This tutorial follows a small designed protein, the binder, against an RNA ligase (ATP) from Myxococcota, an enzyme that joins RNA ends. Every structure and every outcome here is computed by a prediction model; nothing has been measured in a lab.

Target sequence: MTFSPYEKIAESLAAALGDDEAAHRAASRAEWIVTEKIHGANFCFVTEGREVRCAKRKGWLAEDEDFFGHRGVLSRFAGGVRDVLGRAAAREPKATLVFVYGELFGGGYPHPDVPPATGVQPVQTGCWYAPGIEFCAFDVGFVREGVSERVYLDQDEAREACEDAGIPFARPLFRGRYEDALAYPLGFETTIPARLGLPSLGPSNKAEGVVLKPARALVVPRRAGVVRPVVKRKIPEFSEDERFHEAEKWSGPRAPSASPLDWLVHEASSLVNENRLNAAVSKVGPTRPGDTARLGEVLALVREDLETELRARHGEALRALSPAETRALAAHLDSEARALVELYLG
Starting binder: DPSLEATQLSDDVFEVELTLNGETFTFDLFEYKSPRRRSRNYSPYVGVVRDSDGDIYIVPLFKNVRNNRIRAYLVSPDDGRRKRIRVFRRR

Here is the predicted structure of the unmutated complex.
Amino acid sequence: MTFSPYEKIAESLAAALGDDEAAHRAASRAEWIVTEKIHGANFCFVTEGREVRCAKRKGWLAEDEDFFGHRGVLSRFAGGVRDVLGRAAAREPKATLVFVYGELFGGGYPHPDVPPATGVQPVQTGCWYAPGIEFCAFDVGFVREGVSERVYLDQDEAREACEDAGIPFARPLFRGRYEDALAYPLGFETTIPARLGLPSLGPSNKAEGVVLKPARALVVPRRAGVVRPVVKRKIPEFSEDERFHEAEKWSGPRAPSASPLDWLVHEASSLVNENRLNAAVSKVGPTRPGDTARLGEVLALVREDLETELRARHGEALRALSPAETRALAAHLDSEARALVELYLG
Amino acid sequence: DPSLEATQLSDDVFEVELTLNGETFTFDLFEYKSPRRRSRNYSPYVGVVRDSDGDIYIVPLFKNVRNNRIRAYLVSPDDGRRKRIRVFRRR
Repeated sequence: MTFSPYEKIAESLAAALGDDEAAHRAASRAEWIVTEKIHGANFCFVTEGREVRCAKRKGWLAEDEDFFGHRGVLSRFAGGVRDVLGRAAAREPKATLVFVYGELFGGGYPHPDVPPATGVQPVQTGCWYAPGIEFCAFDVGFVREGVSERVYLDQDEAREACEDAGIPFARPLFRGRYEDALAYPLGFETTIPARLGLPSLGPSNKAEGVVLKPARALVVPRRAGVVRPVVKRKIPEFSEDERFHEAEKWSGPRAPSASPLDWLVHEASSLVNENRLNAAVSKVGPTRPGDTARLGEVLALVREDLETELRARHGEALRALSPAETRALAAHLDSEARALVELYLG
Repeated sequence: DPSLEATQLSDDVFEVELTLNGETFTFDLFEYKSPRRRSRNYSPYVGVVRDSDGDIYIVPLFKNVRNNRIRAYLVSPDDGRRKRIRVFRRR
């Protein structure tokens, strides 16, 4: 089996197509599908009918490699992945190899009515999807006998093949012309928890964004190979919560852990601001350099305010920390509070 | 003495290699929005690393927005004190 990586997703149609006018005309005439962009790790199942292998974005996973606990996901979906090959072969009788491209995600869901999964490492942070590790496909590729080039199924065919085989597939939020797909409103609560039957964490649990792709590959006479522009859009800057922007940039933890420490540290750092200092000074009264008692009071109030806010936002995640992780986060809050006080008062 | 080798992968991410107690750890630091007015001259980054004994270290890094020079610190989990660490920038 030869692995064919999923192409990098462009941030604009111009980046995907360049200045090829024929490609832009084909794109403007096509039907486009909008799906939720899941913030996780690129993952792929590959089968020739007997064996199912797993790959991360750039290559095969080794037999002894662990990738966010992917073996549990493999155990759940291996039979379905083989079925997808059979379904692809019904439409393409010479199909000998199928690729099920998707996203690994989840590994934490801080809702009081949702039990945490034990021994699970979060794939990414900043948007909560599920307590355990989940998979959602977004494309199906195949290779024909005697041909090395991987070809994609059309989106409706891929979705049907996966869903009929018990494999979750990215669901259309919208269908239409590119201009209308591009205008699809962002800032919506992630659709994934509801799809999994989980209680909502509220409107602040926003989807990272959307992915736009043509329902079928574009036919462009002057362009070799398959032309499939795939475009991502993120929450607009004027309506963005900085948590979502920062979380999108995280590579996630590599070690086995149910702990959200990494993103809690990032969250805590972003909560350190001048307004908290000003509020503390208002309560204590005017301070001067060298007034250690007043500065100590300001520090204690800033520290307490940060803890209160973090607990209000992320109480369940904080309870998931080990004693060592709790001490590390507390030490970080102390460090940030001291730096803030010293910078502005000291 | 701890040291850190840093490569900026994007505006928002540093890949770093921390050398600490004879061991080397590769991990990422992620940019966060600093609301502090007096720190507008810096882009702040933070990351977490676990050593082979399970000890946890938090690494803040600050990039000067004008000259791109960086400073990094190691936060003690025992008392929250920052120790400035020697930094080598590769990119």

The starting design lays a mostly stranded face against helices and loops near the target's C-terminal end. In the model, binder residues Val46, Val48, Ile56, Ile58 and Val75 form a greasy patch over target residues including Leu261, Val265, Ala328 and Ala331. Charged residues frame it: binder Arg50 pairs with the target's Asp262 and Glu325, while binder Arg36 and Arg82 both reach the target's Glu336. Phe30 rests on the target's Trp250. Each step below alters the best design so far, called the baseline.

## Step 1: I56V

Problem: Ile56 sits on strand 5, within the greasy patch. What happens when the change I56V trims it slightly?

Solution: The predicted effect is neutral, so the baseline stays. Ile56 packs against the target's Leu261, Ala324, Glu325 and Ala328; Val56 keeps all but Leu261. Valine is smaller but still greasy, which probably explains why so little is lost.

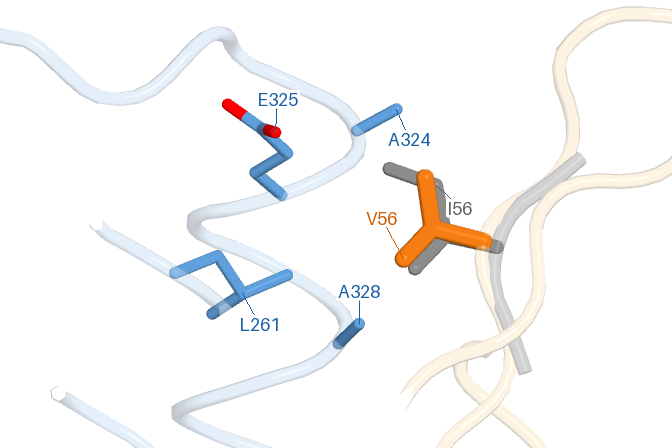
Close-up of I56V with target residues Leu261, Ala324, Glu325 and Ala328; the old side chain is gray, the new one orange and the target blue. Only one of the repeated predictions is pictured each time, with dashes for its possible hydrogen bonds; a bond that most other predictions lack is treated as absent in the text.

## Step 2: V46A

Problem: Val46 lies on strand 4. Does the patch tolerate the change V46A, which leaves a much smaller side chain?

Solution: Computed binding goes down, and the baseline is kept. Val46 packs on the target's Val265 and His266, whereas Ala46 makes only slight contact with them. A new salt bridge from binder Glu15 to the target's Arg254 does not rescue the design. The likely reason is lost greasy surface.

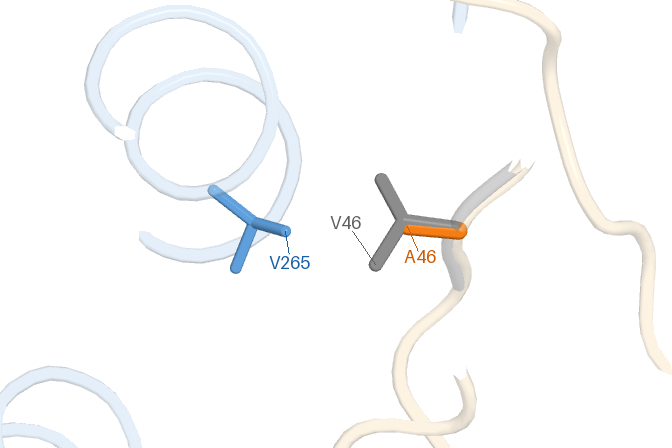
Close-up of V46A with target residue Val265.

## Step 3: Y32F and R82T

Problem: Two changes arrive together. Y32F removes a hydroxyl in a loop, and R82T replaces a long, charged side chain on strand 7 with a short, neutral one. How does the pair fare?

Solution: The pair underperforms the baseline in silico and is not carried forward. Phe32 still packs on the target's His266 and Ser269, as Tyr32 does. Thr82, however, loses Arg82's salt bridge with the target's Glu336 and its hydrogen bond to Ser335. Losing that positive charge may matter, but the step cannot separate the two changes.

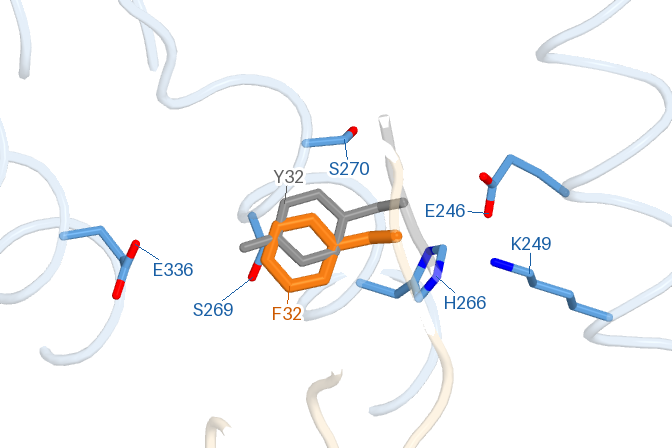
Close-up of Y32F with target residues Glu246, Lys249, His266, Ser269, Ser270 and Glu336.

## Step 4: V13I and P77A

Problem: V13I enlarges a strand 2 residue, and P77A swaps a loop proline for alanine. Do these two changes together shift the prediction?

Solution: Expected affinity is about level with the baseline, which stands. Val13 has no steady target contact, and Ile13 only grazes the target's Lys8. Pro77 lightly touches the target's Arg327 and Ala331, while Ala77 packs on Ala328. Elsewhere, Arg82 loses its hydrogen bond to Ser335. These small gains and losses may offset each other.

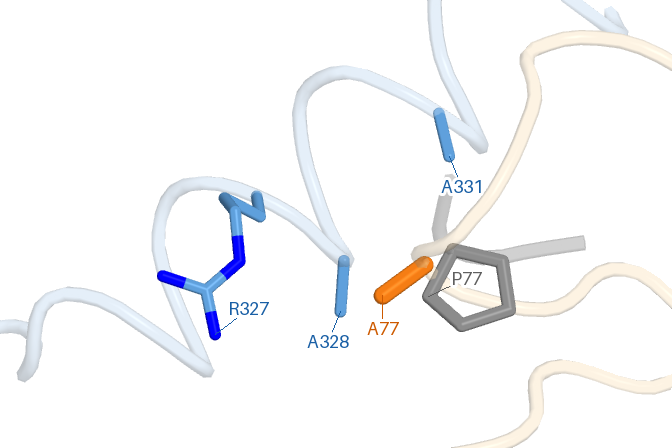
Close-up of P77A with target residues Arg327, Ala328 and Ala331.

## Step 5: E31D

Problem: Glu31 is on strand 3. The change E31D keeps the negative charge but shortens the side chain. Is that a harmless swap?

Solution: It is predicted to destabilize the complex, so the baseline remains. Glu31's backbone hydrogen bond to the target's His266 is gone, leaving a faint touch, and neighboring Phe30 no longer packs on Trp250. Whether these losses cause the drop is unclear from the contacts alone.

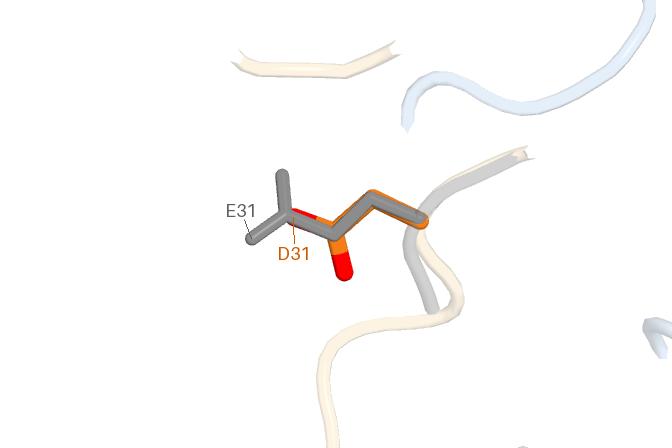
Close-up of E31D, with no target residue close enough to be drawn.

## Step 6: V46L

Problem: Back on strand 4, the change V46L makes the side chain larger while keeping it greasy. Does extra bulk help?

Solution: Computed binding barely moves, and the baseline is unchanged. Leu46 keeps Val46's packing on the target's Val265 and His266, adds His332, and gains a backbone hydrogen bond to His266. Meanwhile Phe30 loses Trp250. The greasy character survives, which probably explains why leucine is tolerated where alanine is not.

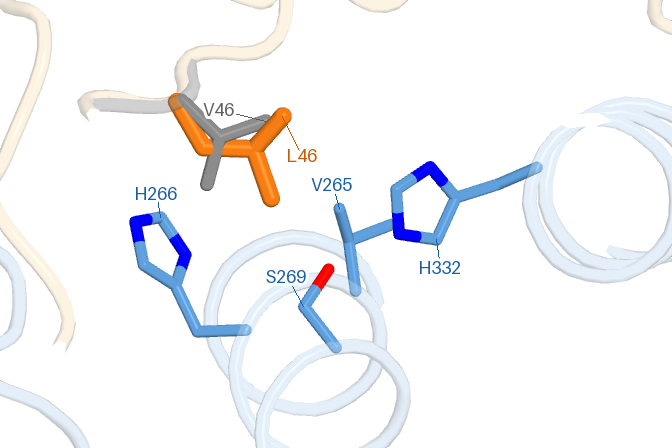
Close-up of V46L with target residues Val265, His266, Ser269 and His332.

## Step 7: R36E

Problem: Arg36, on helix 1, faces the target's Glu336. What follows when R36E reverses its charge?

Solution: The predicted effect is close to zero, and the baseline stays. Arg36's salt bridge with Glu336 and its packing on the target's Leu340 both vanish, and Glu36 has no steady contact. A larger penalty would seem natural; the contacts do not explain its absence.

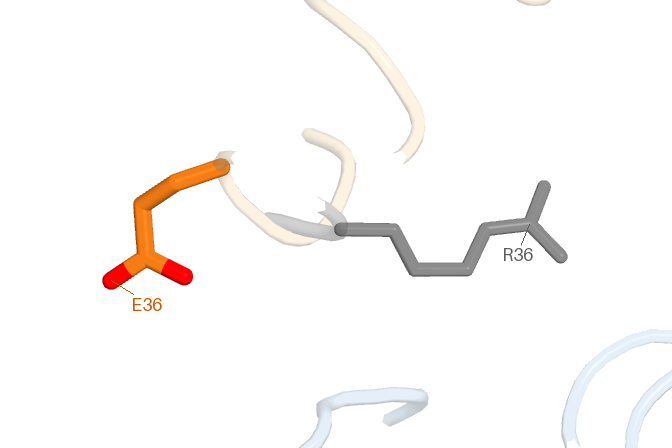
Close-up of R36E, with no target residue close enough to be drawn.

## Step 8: E31M

Problem: Strand 3 is revisited with E31M, a change that trades a charge for a long, greasy side chain. Does position 31 need its acid?

Solution: Apparently not: E31M performs on a par with the baseline in silico, though it does not replace it. Met31 retains the backbone hydrogen bond to the target's His266, while Phe30 loses its packing on Trp250. A backbone bond does not depend directly on side-chain charge, which fits the result.

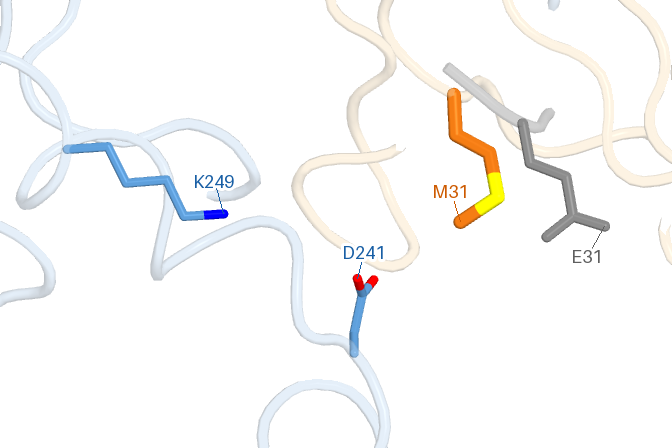
Close-up of E31M with target residues Asp241 and Lys249.

## Step 9: N41G

Problem: Asn41 sits in a loop after helix 1, without steady target contact. Can the change N41G, which removes its side chain, matter at all?

Solution: It outperforms the baseline in silico and becomes the new baseline. Gly41 makes no steady contact either, but its surroundings resettle: Arg37 gains a salt bridge with the target's Glu336, and Arg36 packs on Glu274 and Leu343. Pro35 and Arg38 lose some packing. Glycine's flexibility may let the loop and helix adjust.

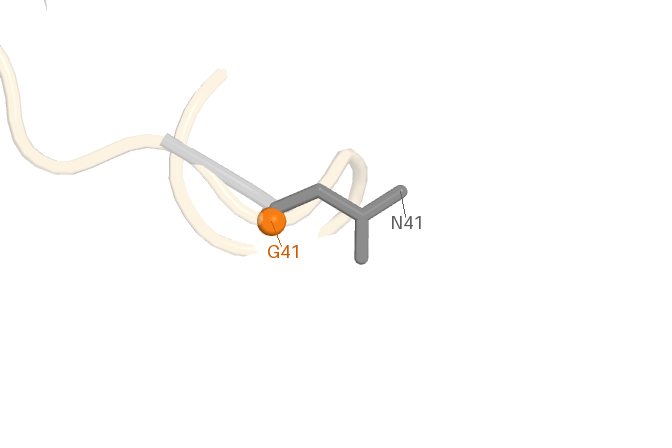
Close-up of N41G, with no target residue close enough to be drawn.

## Step 10: E31W

Problem: With Gly41 in place, E31W puts a large aromatic on strand 3. Does it find a partner?

Solution: Expected affinity hardly changes, and the baseline holds. Trp31 has no steady target contact, so the backbone hydrogen bond to His266 is lost. Tyr32 also releases the target's His266 and Ser269, while binder Tyr45 picks up His266 and Val46 picks up His332. Those exchanges may balance out.

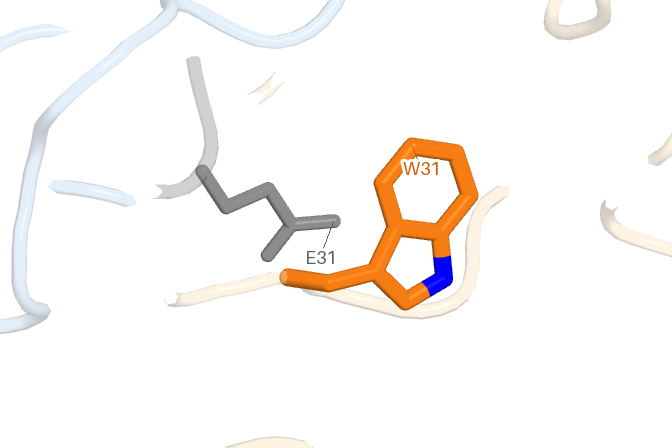
Close-up of E31W, with no target residue close enough to be drawn.

## Step 11: R82W

Problem: Strand 7 is tested again. Can R82W, a broad aromatic, stand in for arginine?

Solution: Computed binding goes down sharply, so the baseline is kept. Arg82 makes light contact with the target's Ser335, Glu336 and Ala339; Trp82 packs more firmly on Ser335 and Glu336, yet Val75 loses Ala331 and Ser335. Tryptophan offers no positive charge to acidic Glu336, a plausible part of the cost.

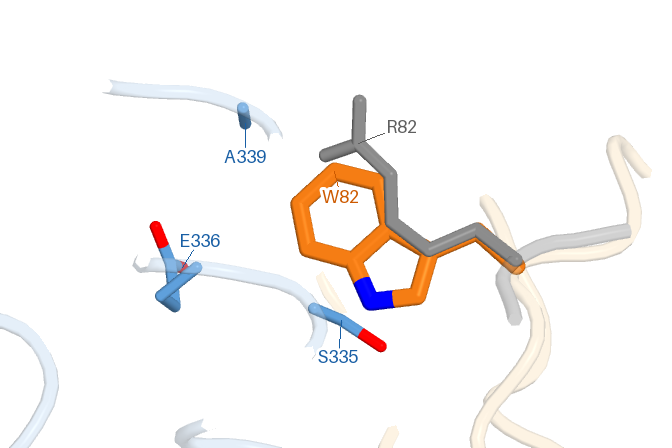
Close-up of R82W with target residues Ser335, Glu336 and Ala339.

## Step 12: I58F

Problem: Ile58 sits centrally on strand 5. Does the change I58F, adding an aromatic ring, fill the patch better?

Solution: The predicted effect is strongly negative, and the baseline stands. Phe58 keeps the target's Val265, Ala328 and His332 and adds Leu261 and Leu329. Around it, however, Arg36 loses its salt bridge with Glu336 and Val48 loses Val265. The ring is probably too large for this site.

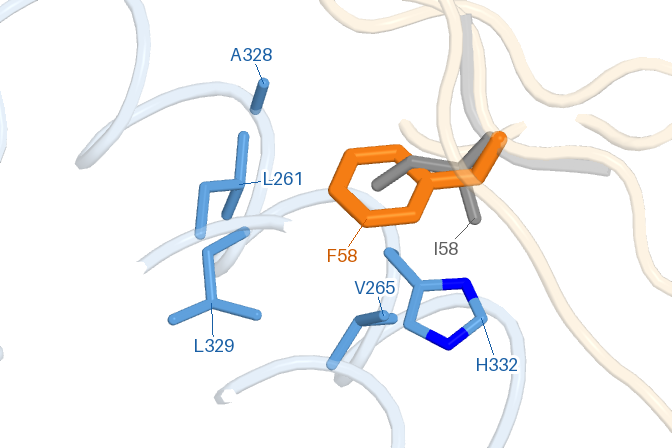
Close-up of I58F with target residues Leu261, Val265, Ala328, Leu329 and His332.

## Step 13: V46W and R50M

Problem: Two strand 4 changes come together: V46W adds a large aromatic, and R50M removes a positive charge. What does the model make of them?

Solution: They are predicted to destabilize the complex severely, and the baseline remains. Trp46 gains packing on the target's Ser269, His332 and Glu336, but Met50 has no steady contact where Arg50 had paired with Asp262 and Glu325. Losing a positive charge beside two acids likely hurts, though Trp46's share is unknown.

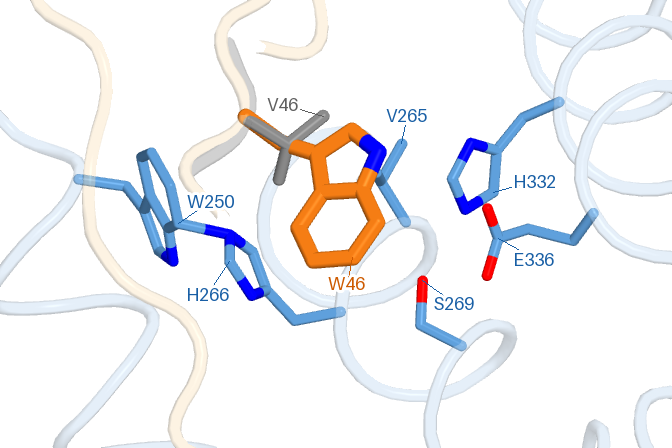
Close-up of V46W with target residues Trp250, Val265, His266, Ser269, His332 and Glu336.

## Step 14: D79E and G80Y

Problem: D79E lengthens an acid in a loop, and G80Y gives the neighboring glycine, at the start of strand 7, a bulky side chain. Can this turn accept both changes?

Solution: The pair falls far below the baseline in silico and is dropped. Asp79 makes a backbone hydrogen bond to the target's Arg338, and Gly80 skims Ala331, Asp334, Ser335 and Arg338. The model cannot place the altered pair reliably, so no new contacts can be read. Tyrosine's bulk beside the target is one possible problem.

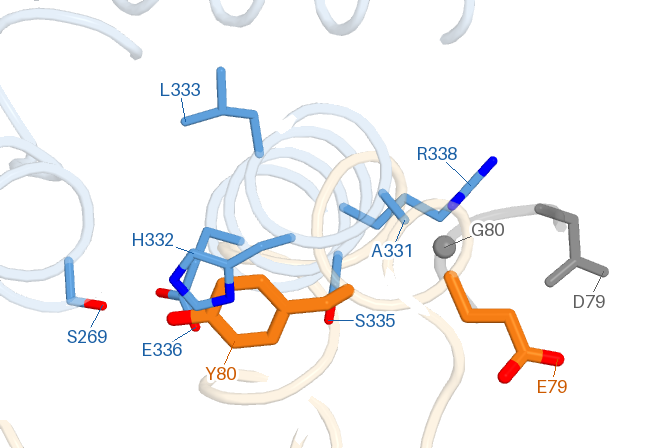
Close-up of D79E and G80Y with target residues Ser269, Ala331, His332, Leu333, Ser335, Glu336 and Arg338.

## Step 15: D12S and R82Y

Problem: D12S neutralizes a loop acid, while R82Y places a polar aromatic on strand 7. Can tyrosine's hydroxyl make up for arginine's charge?

Solution: The two changes are expected to reduce affinity greatly, so the baseline stays. Position 12 has no steady contact before or after. Tyr82 packs on the target's Ser335 and hydrogen-bonds to Glu336, yet the design still falls. The missing positive charge is again a reasonable suspect, but D12S was not tested separately.

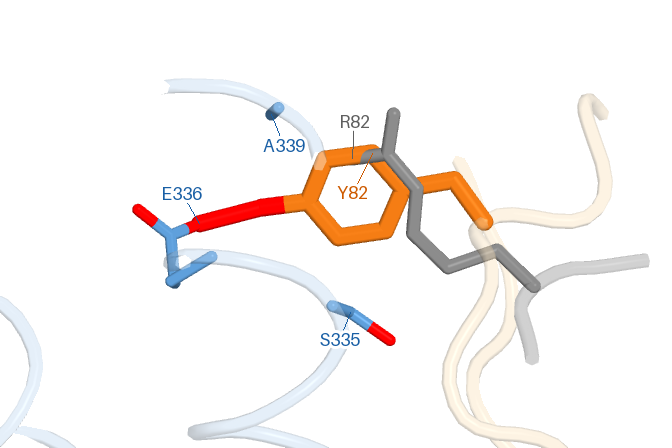
Close-up of R82Y with target residues Ser335, Glu336 and Ala339.

## Step 16: P35F and R36W

Problem: Two neighbors on helix 1 change together, P35F and R36W, both to large aromatics. Does the target have room for them?

Solution: The pair is predicted to stabilize the complex and becomes the new baseline. Phe35 only brushes the target's Glu274. Trp36 gives up Arg36's salt bridge with Glu336 but packs on Val272, Glu274, Ala339, Leu340, Leu343 and Tyr344, and its side chain hydrogen-bonds to Val272's backbone. Broad aromatic packing probably helps, though neither change is isolated.

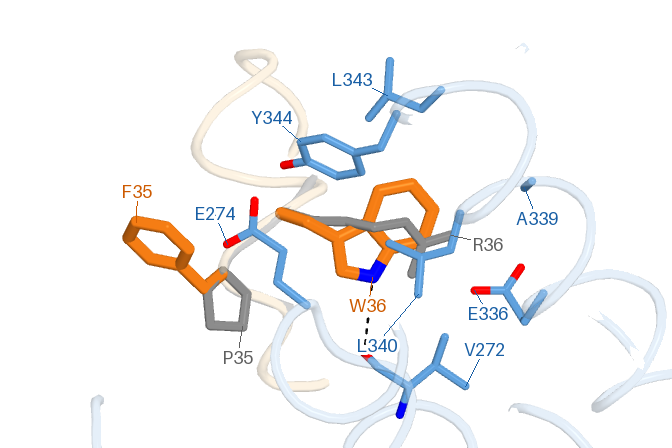
Close-up of P35F and R36W with target residues Val272, Glu274, Glu336, Ala339, Leu340, Leu343 and Tyr344.

## Step 17: P60Q

Problem: Pro60, on strand 5, has no steady target contact. Does P60Q, which brings a polar side chain, improve matters?

Solution: Computed binding is essentially flat, and the baseline is retained. Gln60 hydrogen-bonds to the target's His332, Ser335 and Glu336, but Glu31 loses its backbone hydrogen bond to Lys249. New polar contacts can be offset by the cost of stripping water from the groups involved, which may apply here.

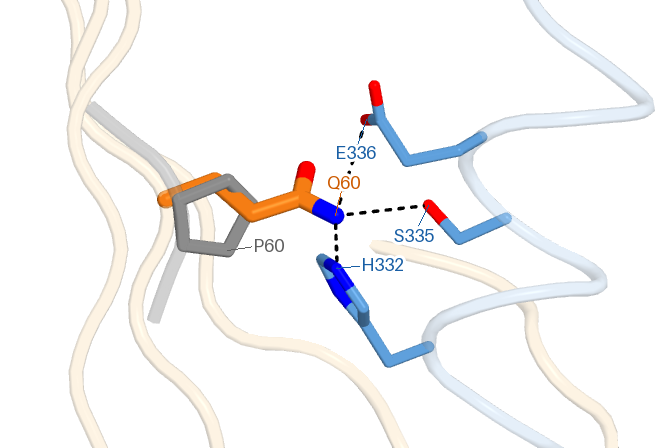
Close-up of P60Q with target residues His332, Ser335 and Glu336.

## What this target wants

The overall best design carries N41G, P35F and R36W, and it outperforms the starting design in silico.

Final binder: DPSLEATQLSDDVFEVELTLNGETFTFDLFEYKSFWRRSRGYSPYVGVVRDSDGDIYIVPLFKNVRNNRIRAYLVSPDDGRRKRIRVFRRR

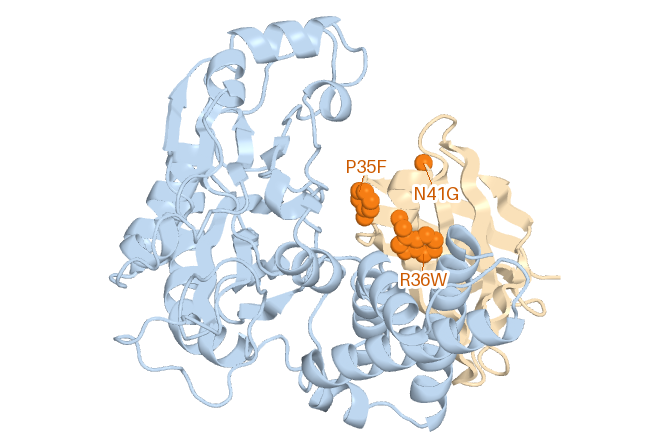
The whole final complex, with the target pale blue, the binder pale orange and the side chains that differ from the start as orange spheres.

The predictions favor a compact greasy center. Position 46 suits valine or leucine, while alanine is too small; tryptophan was tried only alongside R50M. Position 56 accepts isoleucine or valine, and position 58 favors isoleucine over phenylalanine.

Around that center, positive charge matters. Arg82, near the target's Glu336, is best kept: threonine, tryptophan and tyrosine all accompany losses, although only tryptophan was tested alone. Arg50, facing Asp262 and Glu325, also looks worth keeping, with less certainty.

On helix 1, position 36 tolerates glutamate in the starting design, but the gain comes with tryptophan beside Phe35, over Val272, Leu340 and Leu343. Glycine at position 41 helps without touching the target. Position 31 accepts methionine or tryptophan but not aspartate, for unclear reasons. The predictions advise against changing Asp79 and Gly80 together as tried here, and against assuming that more contacts mean stronger predicted binding.